The starting design was a 116-residue nanobody, modelled against a surface of helices and loops on a two-component system response regulator from Caulobacter vibrioides.

Target sequence: MPPAVIAVIDDDALVRAAIASLIRSYDYQTIVFASAAEFLATPPEAVSCIVSDLQMPELTGLDLARALHAADGPPLILMTAHSTPSARQDAADAGVRAVLEKPLDPEVLVAVIRDAITDRA

Starting binder sequence: EVQLVESGGGLVQAGGSLGLSCSASGLTFSKYFMGWYRQAPGKQREFVARIFSGGIAVYADTVKGRFTISRDNAKNTVYLQMNSLKPEDTAVYYCSSARFRAVEYWGQGTLVTVSS

The two are predicted to dock like this:
């Protein structure tokens, strides 16, 4: 059985690589994107879960969540340096599975990914 | 059965404008992201624009600022307004319809010719 593919979206190349490497260390495959627009222009066929930064130029992680919601897109997990109650509410309204604060706890991230994938069925 | 029917293609002079439309049937339109692709003779089909049900739109760099994609969910129709047309925009334009984890559907194409 091939491993689940996790999309990682972050405009910071170093953070993107670190998150992808972390996720791969738990035996997932990853595909990376520098922006929400890049992801939305060529949506991958077999992504099981998306991990995206919230604050990005042009289209935010919340914009991404709203674009995916009506199309029954893969589960989405947002990362942010600072969350507010209003941001958490907007994310919930857009169907986001979790909002995680940076710096990420690797065990929390993987647990949230695993739960998002298993709850999709 | 799903059908996508493009219309609006034709001949236009460089610097001019042209509007394309694509009518969709046989699908729950609000669940699909709609797009436009184009293929010039001898070249690979390339992405032009995509619009999601909530109105978020993304564009290829080559058309940004000149083309606008829009959709009317009540009419099951997607539009591509093309302004400031260049001879390089000459191509067959295809409408596409997709959703995650499902097959992508394509229209038959409509020819746009931009003369210098």
């Amino acid at each position: 059985m091939p491993p689940a593919v996790i999309a990682v979206i972050d405009d910071d190349a170093l953070v993107r690589a670190a998150i992808a490497s972390l996720i791969r260390s738990y035996d997932y495959q990853t595909i990376v994107f520098a922006s929400a627009a890049e992801f939305l222009a060529t949506p991958p066929e077999a992504v099981s879960c998306i991990v995206s930064d919230l604050q990005m130029p042009e289209l935010t992680g919340l914009d991404l969540a709203r674009a995916l919601h009506a199309a029954d897109g893969p589960p989405l997990i947002l990362m942010t340096a600072h969350s507010t109650p209003s941001a958490r509410q907007d994310a919930a309204d857009a169907g986001v599975r979790a909002v995680l604060e940076k710096p990420l706890d690797p065990e929390v991230l993987v647990a949230v990914i695993r739960d998002a994938i298993t709850d999709r069925a | 059965e799903v059908q996508l029917v493009e219309s609006g293609g034709g001949l236009v002079q460089a610097g001019g404008s042209l509007g394309l439309s694509c009518s969709a049937s046989g699908l729950t339109f609000s669940k699909y992201f709609m797009g436009w692709y184009r293929q010039a003779p001898g070249k690979q089909r390339e992405f032009v624009a995509r619009i999601f049900s909530g109105g978020i739109a993304v564009y290829a760099d080559t058309v940004k600022g000149r083309f606008t994609i829009s959709r009317d969910n009540a009419k099951n129709t997607v539009y591509l307004q093309m302004n400031s047309l260049k001879p390089e925009d000459t191509a067959v334009y295809y409408c596409s319809s997709a959703r995650f984890r499902a097959v992508e559907y394509w229209g038959q194409g409509t020819l746009v010719t931009v003369s210098s």

The binder's Phe47, Phe52, Ile56 and Val58 covered a hydrophobic patch formed by target Ala37, Leu40, Ala41, Leu59 and Ala67, while its Arg50 hydrogen-bonded to the target backbone. Binder Phe33 and Phe100 met target Pro43, binder Lys31 and Arg99 formed salt bridges with target Asp72, and binder Arg101 lay against target Arg120.

All structures and outcomes were computed, and none was measured experimentally. Each candidate was built on, and compared with, the best design so far, called the reference.

## Candidate 1: position 58

Val58→Met, in CDR2, scored far below the reference. Valine had rested against target Ala37, Leu40 and Ala41, whereas the methionine variant could not be placed with confidence. A long, flexible side chain may fit poorly so close to the target helix.

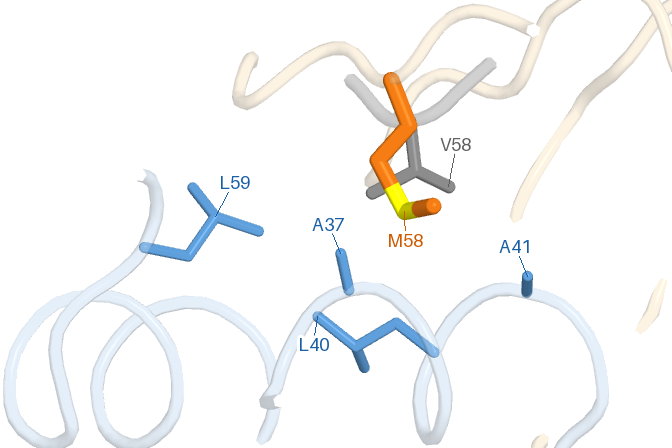
Val58→Met beside target Ala37, Leu40 and Ala41, with the old side chain in gray, the new in orange and target residues in blue. Here and below, any dashes link polar atoms that lie close in one sampled model; a bond that most other predictions lack is treated as absent in the text.

## Candidate 2: position 100

With Phe100→Asn in CDR3, the modelled interface deteriorated sharply. The ring had nestled among target Phe39, Pro43, Leu68, Ala71, Gly73 and Pro74, and no reliable binding mode emerged without it. A small polar amide probably could not fill this largely nonpolar site.

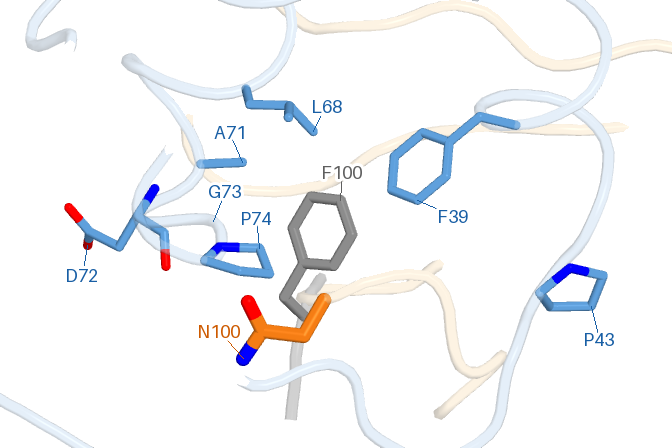
Phe100→Asn among target Phe39, Pro43, Leu68 and Pro74.

## Candidate 3: position 58

Val58→Leu was expected to reduce affinity greatly. Although leucine kept the hydrophobic character suited to target Ala37, Leu40 and Ala41, the binder's placement became uncertain. Together with the methionine result, this suggested that size and shape also mattered.

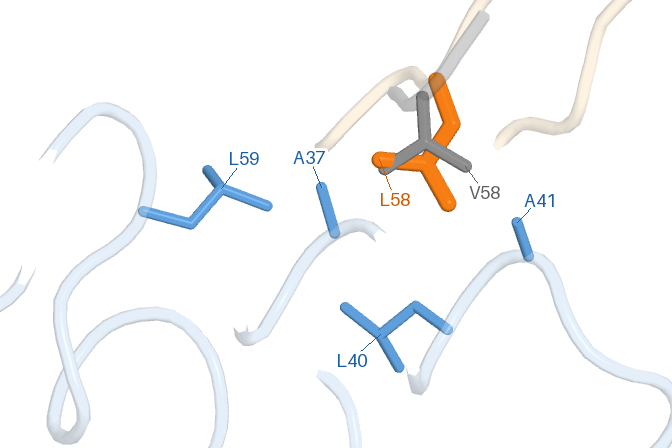
Val58→Leu with target Ala37, Leu40, Ala41 and Leu59.

## Candidate 4: position 52

The CDR2 edit Phe52→Leu ranked lower. Leucine still met target Leu40 and Ala67, and binder Arg50 gained a hydrogen bond to the backbone of target Thr42. However, binder Phe33 and Phe100 both lost target Pro43, and Phe100 also lost target Ala71. The smaller side chain may have shifted how the binder sat.

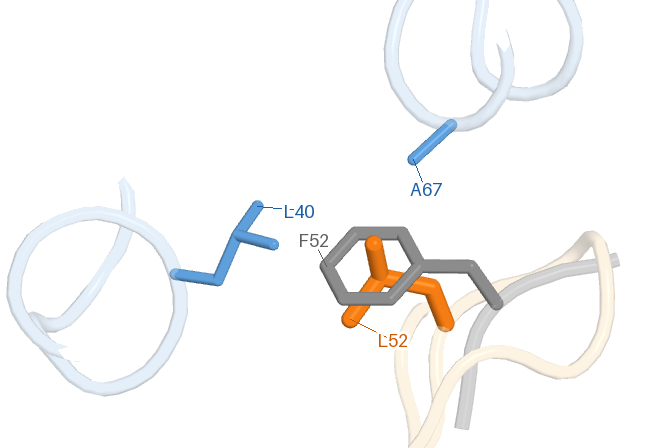
Phe52→Leu beside target Leu40 and Ala67.

## Candidate 5: position 99

Arg99→Val, in CDR3, was expected to hurt. It removed a salt bridge to target Asp72, and the resulting complex was poorly defined. Short and uncharged, valine presumably offered that carboxylate nothing in return.

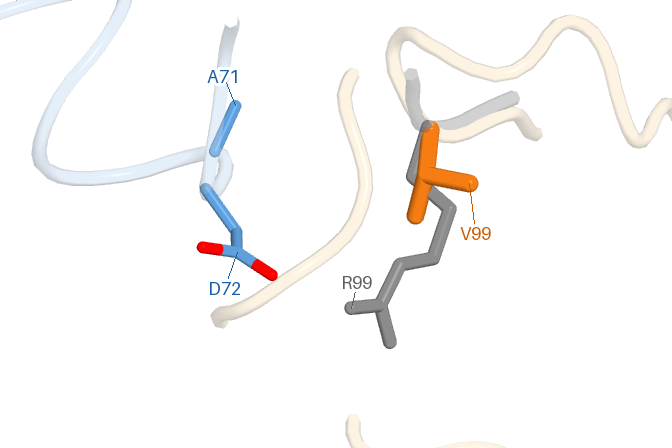
Arg99→Val near target Ala71 and Asp72.

## Candidate 6: position 33

The candidate carrying Phe33→Leu in CDR1 scored below the reference. Phenylalanine had lain against target Pro43, while the leucine variant had no dependable placement. The broad aromatic ring may have supplied packing that leucine could not.

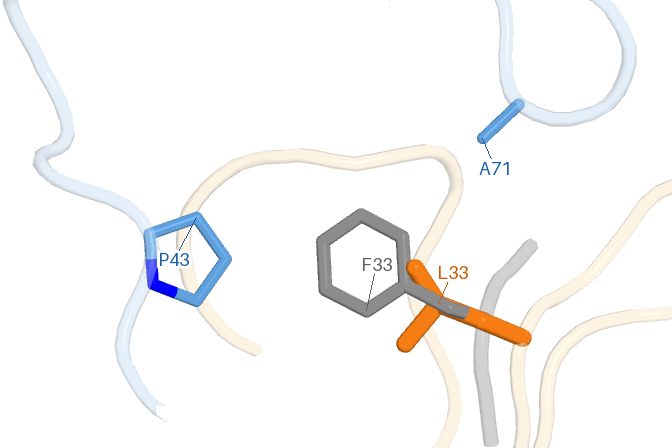
Phe33→Leu with target Pro43 and Ala71.

## Candidate 7: positions 53, 58 and 99

Together, Ser53→Met, Val58→Ile and Arg99→Lys ranked far lower. In the reference, Ser53 grazed target Ala70, Val58 sat against the target helix carrying Leu40, and Arg99 paired with target Asp72. The new model was too uncertain to show contacts. Extra bulk at position 58 would fit the earlier results, but no single edit could be blamed.

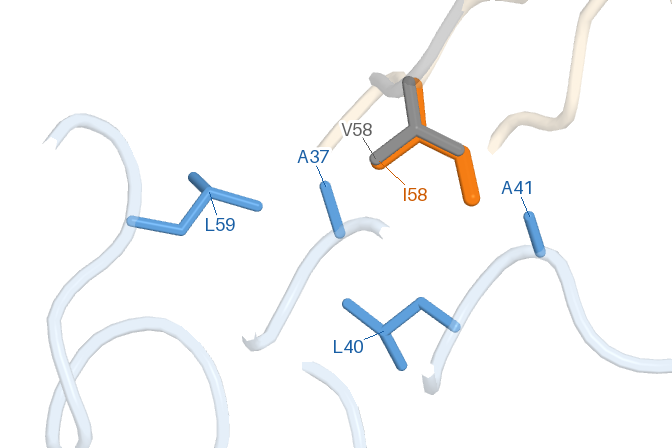
Val58→Ile beside target Ala37, Leu40, Ala41 and Leu59.

## Candidate 8: position 31

With Lys31→Met in CDR1, the modelled interface improved, and this candidate became the reference. The salt bridge to target Asp72 gave way to glancing contact with target Ala70 and Ala71, and binder Ile56 lost target Ala67. These changes did not explain the gain. With binder Arg99 also available to Asp72, the lysine's charge may have been unnecessary and costly to shield from water.

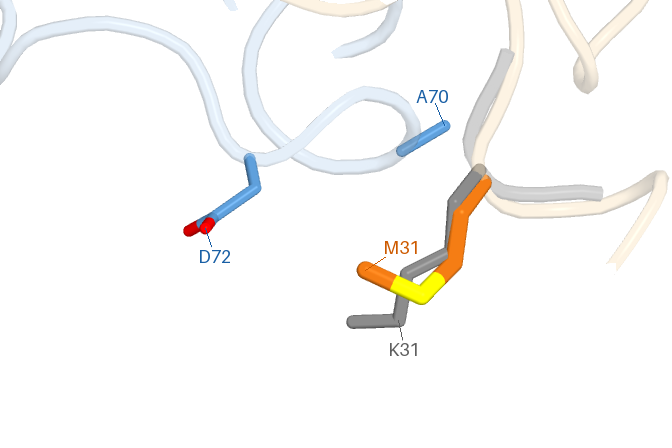
Lys31→Met near target Ala70 and Asp72.

## Candidate 9: position 98

Ala98→Gly, in CDR3, was expected to enhance affinity and was carried forward. Neither residue made consistent contact with the target, so any benefit was probably indirect. Glycine permits more backbone conformations and may have helped the neighbouring Arg99 and Phe100 settle onto the target.

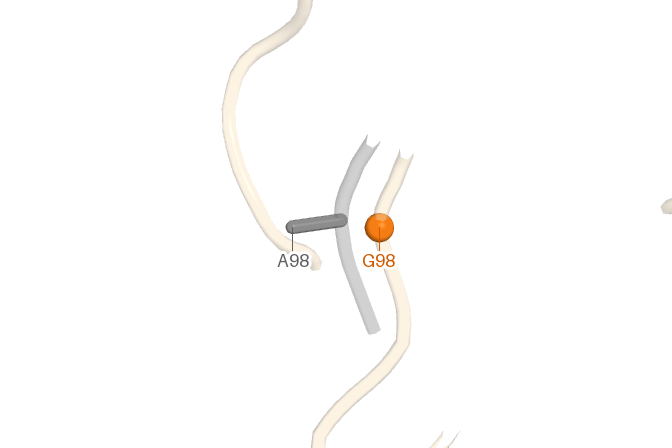
Ala98→Gly, with no target residue close enough to be drawn.

## Candidate 10: positions 53, 100 and 101

The combination of Ser53→Asn, Phe100→Tyr and Arg101→Leu scored far below the reference. Asparagine, like serine, only brushed target Ala70. Tyrosine kept phenylalanine's backbone hydrogen bond with target Ala71 and its contact with Asp72, but no longer packed against target Pro43, Leu68, Ala71, Gly73 or Pro74. Instead, Leu101 reached target Phe39, Pro43, Leu68 and Pro74, whereas arginine had lain beside target Arg120.

CDR3 thus appeared to have rearranged, perhaps because the nonpolar site disfavored a hydroxyl or because leucine competed for it. New contacts from binder Phe52 to target Ala71 and from binder Ile56 to target Ala67 did not compensate.

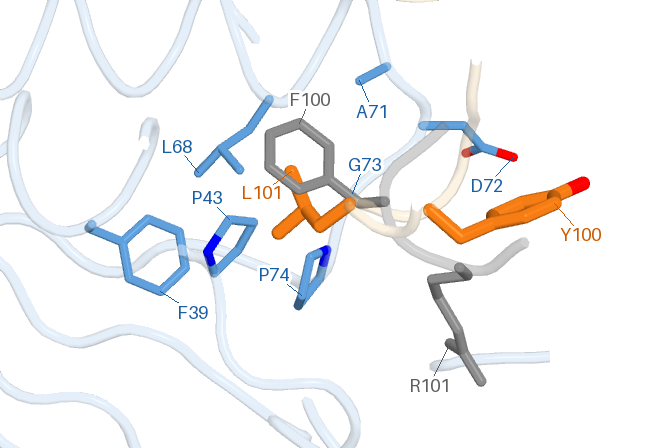
Phe100→Tyr and Arg101→Leu among target Phe39, Pro43, Leu68, Asp72 and Pro74.

## Candidate 11: positions 28, 31 and 102

A candidate with Thr28→Ile, Met31→Ser and Ala102→Gly ranked higher, and all three edits entered the reference. Serine skimmed target Ala70 and Ala71 as methionine had, while positions 28 and 102 had no lasting target contact before or after. The contacts therefore offered no explanation, although a change in the shape of CDR1 or CDR3 was possible.

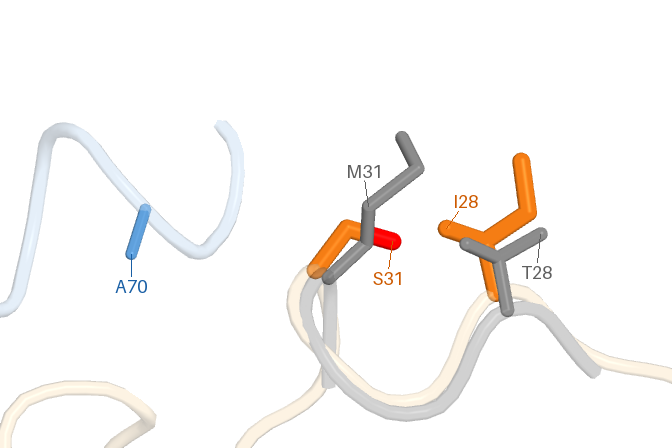
Met31→Ser and Thr28→Ile, shown with target Ala70.

## Candidate 12: position 55

Gly55→Ser, in CDR2, scored about level with the reference and was not kept. Neither residue engaged the target consistently. Binder Ile56 gained contacts with target Arg66 and Ala67 while binder Arg99 lost its packing against target Asp72, changes that may have offset each other.

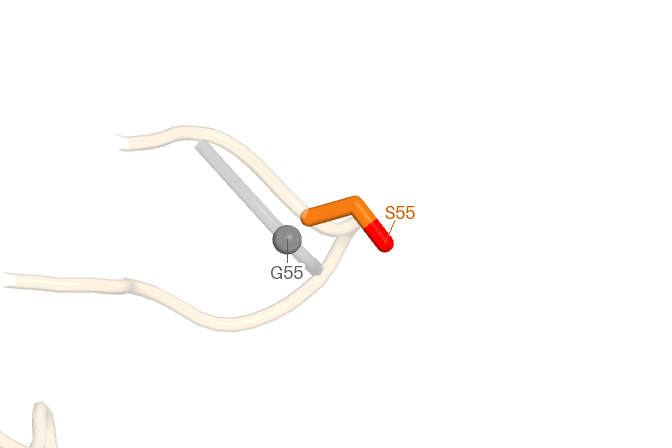
Gly55→Ser, with no target residue near enough to show.

## Candidate 13: positions 53, 55 and 103

Ser53→Thr, Gly55→Ser and Val103→Pro were jointly expected to hurt badly. Of the original residues, only Ser53 reached the target, lightly at Ala70, yet the variant could not be docked reliably. Because Gly55→Ser alone had been neutral, the other edits or their combination were the likelier cause. Proline restricts the backbone and might have distorted CDR3.

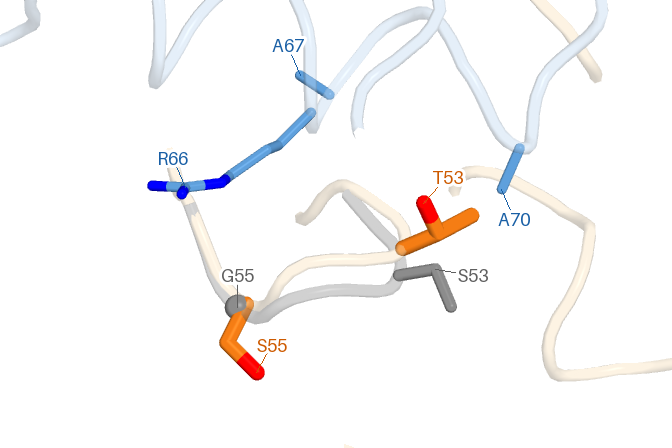
Ser53→Thr and Gly55→Ser with target Arg66, Ala67 and Ala70.

## Candidate 14: position 58

After Val58→Arg, the modelled interface deteriorated severely. Valine's fit against target Ala37, Leu40 and Ala41 was replaced by no credible arrangement. Arginine was probably too long, as methionine and leucine had seemed, and it also brought a charge to a nonpolar patch.

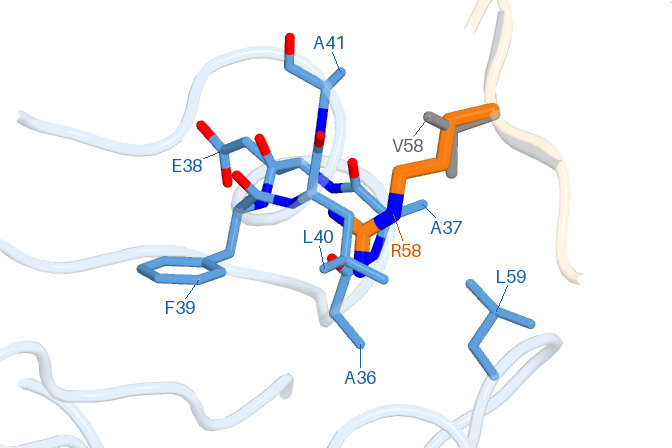
The Val58→Arg variant laid onto the earlier design's pose, with target Ala37, Leu40, Ala41 and Leu59.

## Candidate 15: position 50

Arg50→Trp, in CDR2, ranked far lower. Arginine had hydrogen-bonded to the backbone of target Leu40 and Ala41, and with tryptophan the binder's position was unresolved. A rigid indole with a single donor was unlikely to replace a guanidinium group able to reach adjacent carbonyls.

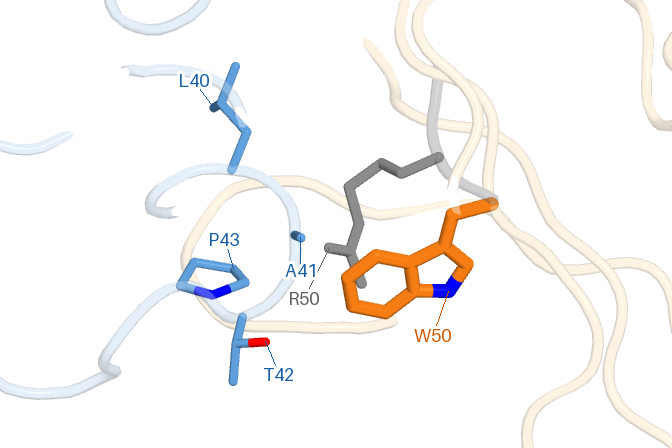
Arg50→Trp beside target Leu40, Ala41, Thr42 and Pro43.

## Candidate 16: position 101

The CDR3 edit Arg101→Trp was expected to reduce affinity greatly. In the reference, Arg101 formed a salt bridge with target Asp72, despite lying near the like charge of target Arg120. Tryptophan instead leaned on target Pro44 and Pro74. Binder Arg99 also lost packing against target Ala71 and Asp72, and binder Phe100 against target Pro43. The edit seemed both to remove a useful charge and to unsettle the loop.

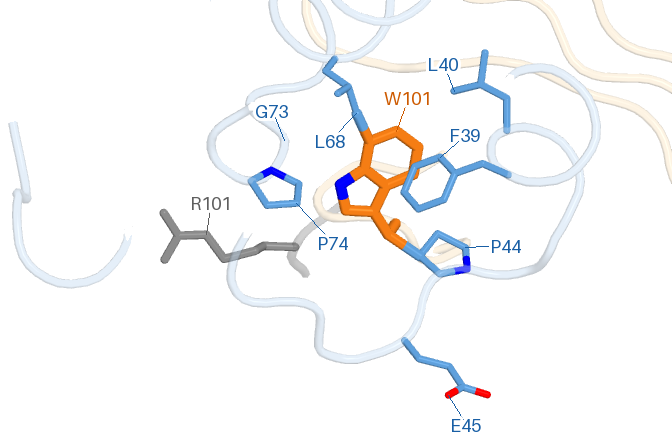
Arg101→Trp, with the old binder laid onto the new pose, near target Phe39, Pro44, Leu68 and Pro74.

## Candidate 17: position 52

Phe52→Met scored below the reference. Methionine retained the contacts with target Leu40 and Ala67, so no lost partner explained the decline. Since leucine had also fallen short, a flat aromatic ring probably covered this surface better than an aliphatic chain.

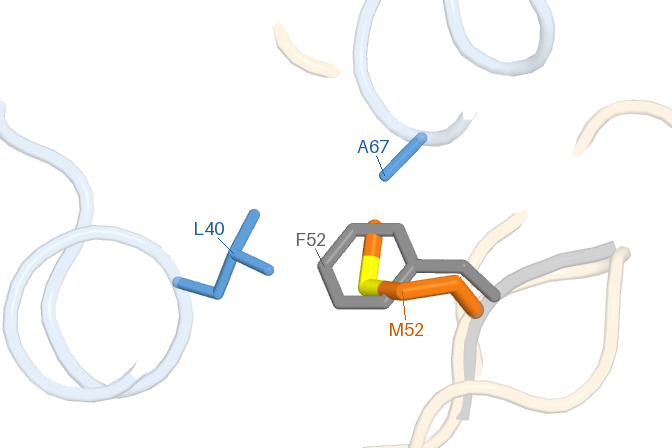
Phe52→Met beside target Leu40 and Ala67.

## Candidate 18: position 31

Ser31→Met left the ranking essentially unchanged, and serine was retained. Both residues made only faint contact with target Ala70 and Ala71. This reversal suggested that the gain in candidate 11 had come from Thr28→Ile, Ala102→Gly or both.

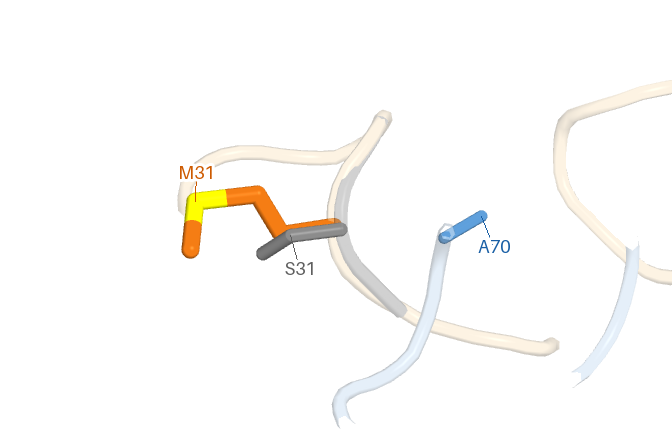
Ser31→Met near target Ala70.

## Candidate 19: positions 53, 54 and 103

With Ser53→Thr, Gly54→Asp and Val103→Pro, the design ranked lower. Threonine sat more fully against target Ala70 than serine had, and aspartate newly grazed target Asp63, Arg66 and Ala67. Proline, like valine, made no regular target contact, but binder Arg99 lost target Ala71. The threonine and proline were shared with candidate 13, making them plausible causes, though neither was tested alone.

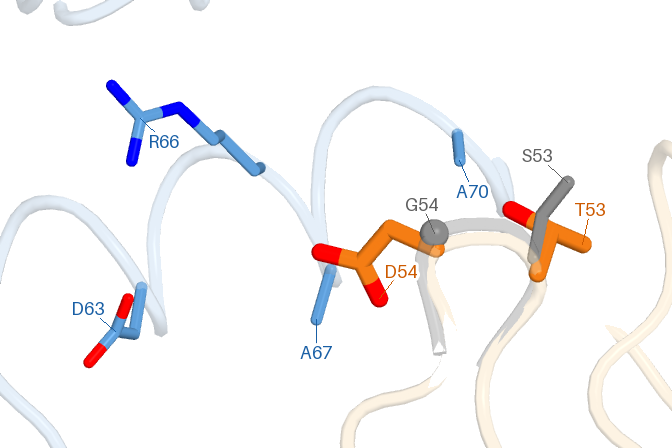
Gly54→Asp and Ser53→Thr with target Asp63, Arg66, Ala67 and Ala70.

## The resulting design and the target's preferences

Candidate 11 was the best design overall and scored far above the start, with a confidently predicted interface. It carried Thr28→Ile, Lys31→Ser, Ala98→Gly and Ala102→Gly.

Final binder sequence: EVQLVESGGGLVQAGGSLGLSCSASGLIFSSYFMGWYRQAPGKQREFVARIFSGGIAVYADTVKGRFTISRDNAKNTVYLQMNSLKPEDTAVYYCSSGRFRGVEYWGQGTLVTVSS

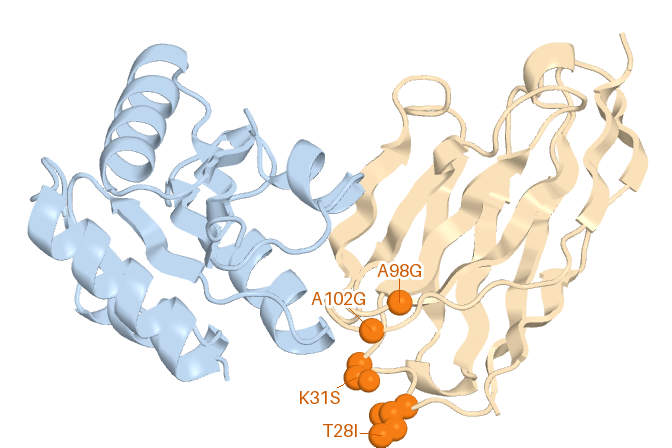
The final complex, with the target in pale blue, the binder in pale orange and side chains that differ from the start as orange spheres.

The predictions favored a binder that engaged two neighbouring regions. On the target patch around Leu40 and Ala41, they favored a compact valine at binder position 58, an aromatic ring at 52 and an arginine at 50 to hydrogen-bond with the backbone. Around target Pro43 and Leu68 to Pro74, they favored phenylalanine at binder positions 33 and 100, with arginines at 99 and 101 to pair with target Asp72.

The predicted gains came from outside this core: an uncharged residue at binder position 31, glycine at 98, and isoleucine at 28 introduced together with glycine at 102. The predictions argued against longer side chains at 58, aliphatic replacements at 33 or 52, a small polar residue at 100, and exchanging the interface arginines for hydrophobic residues.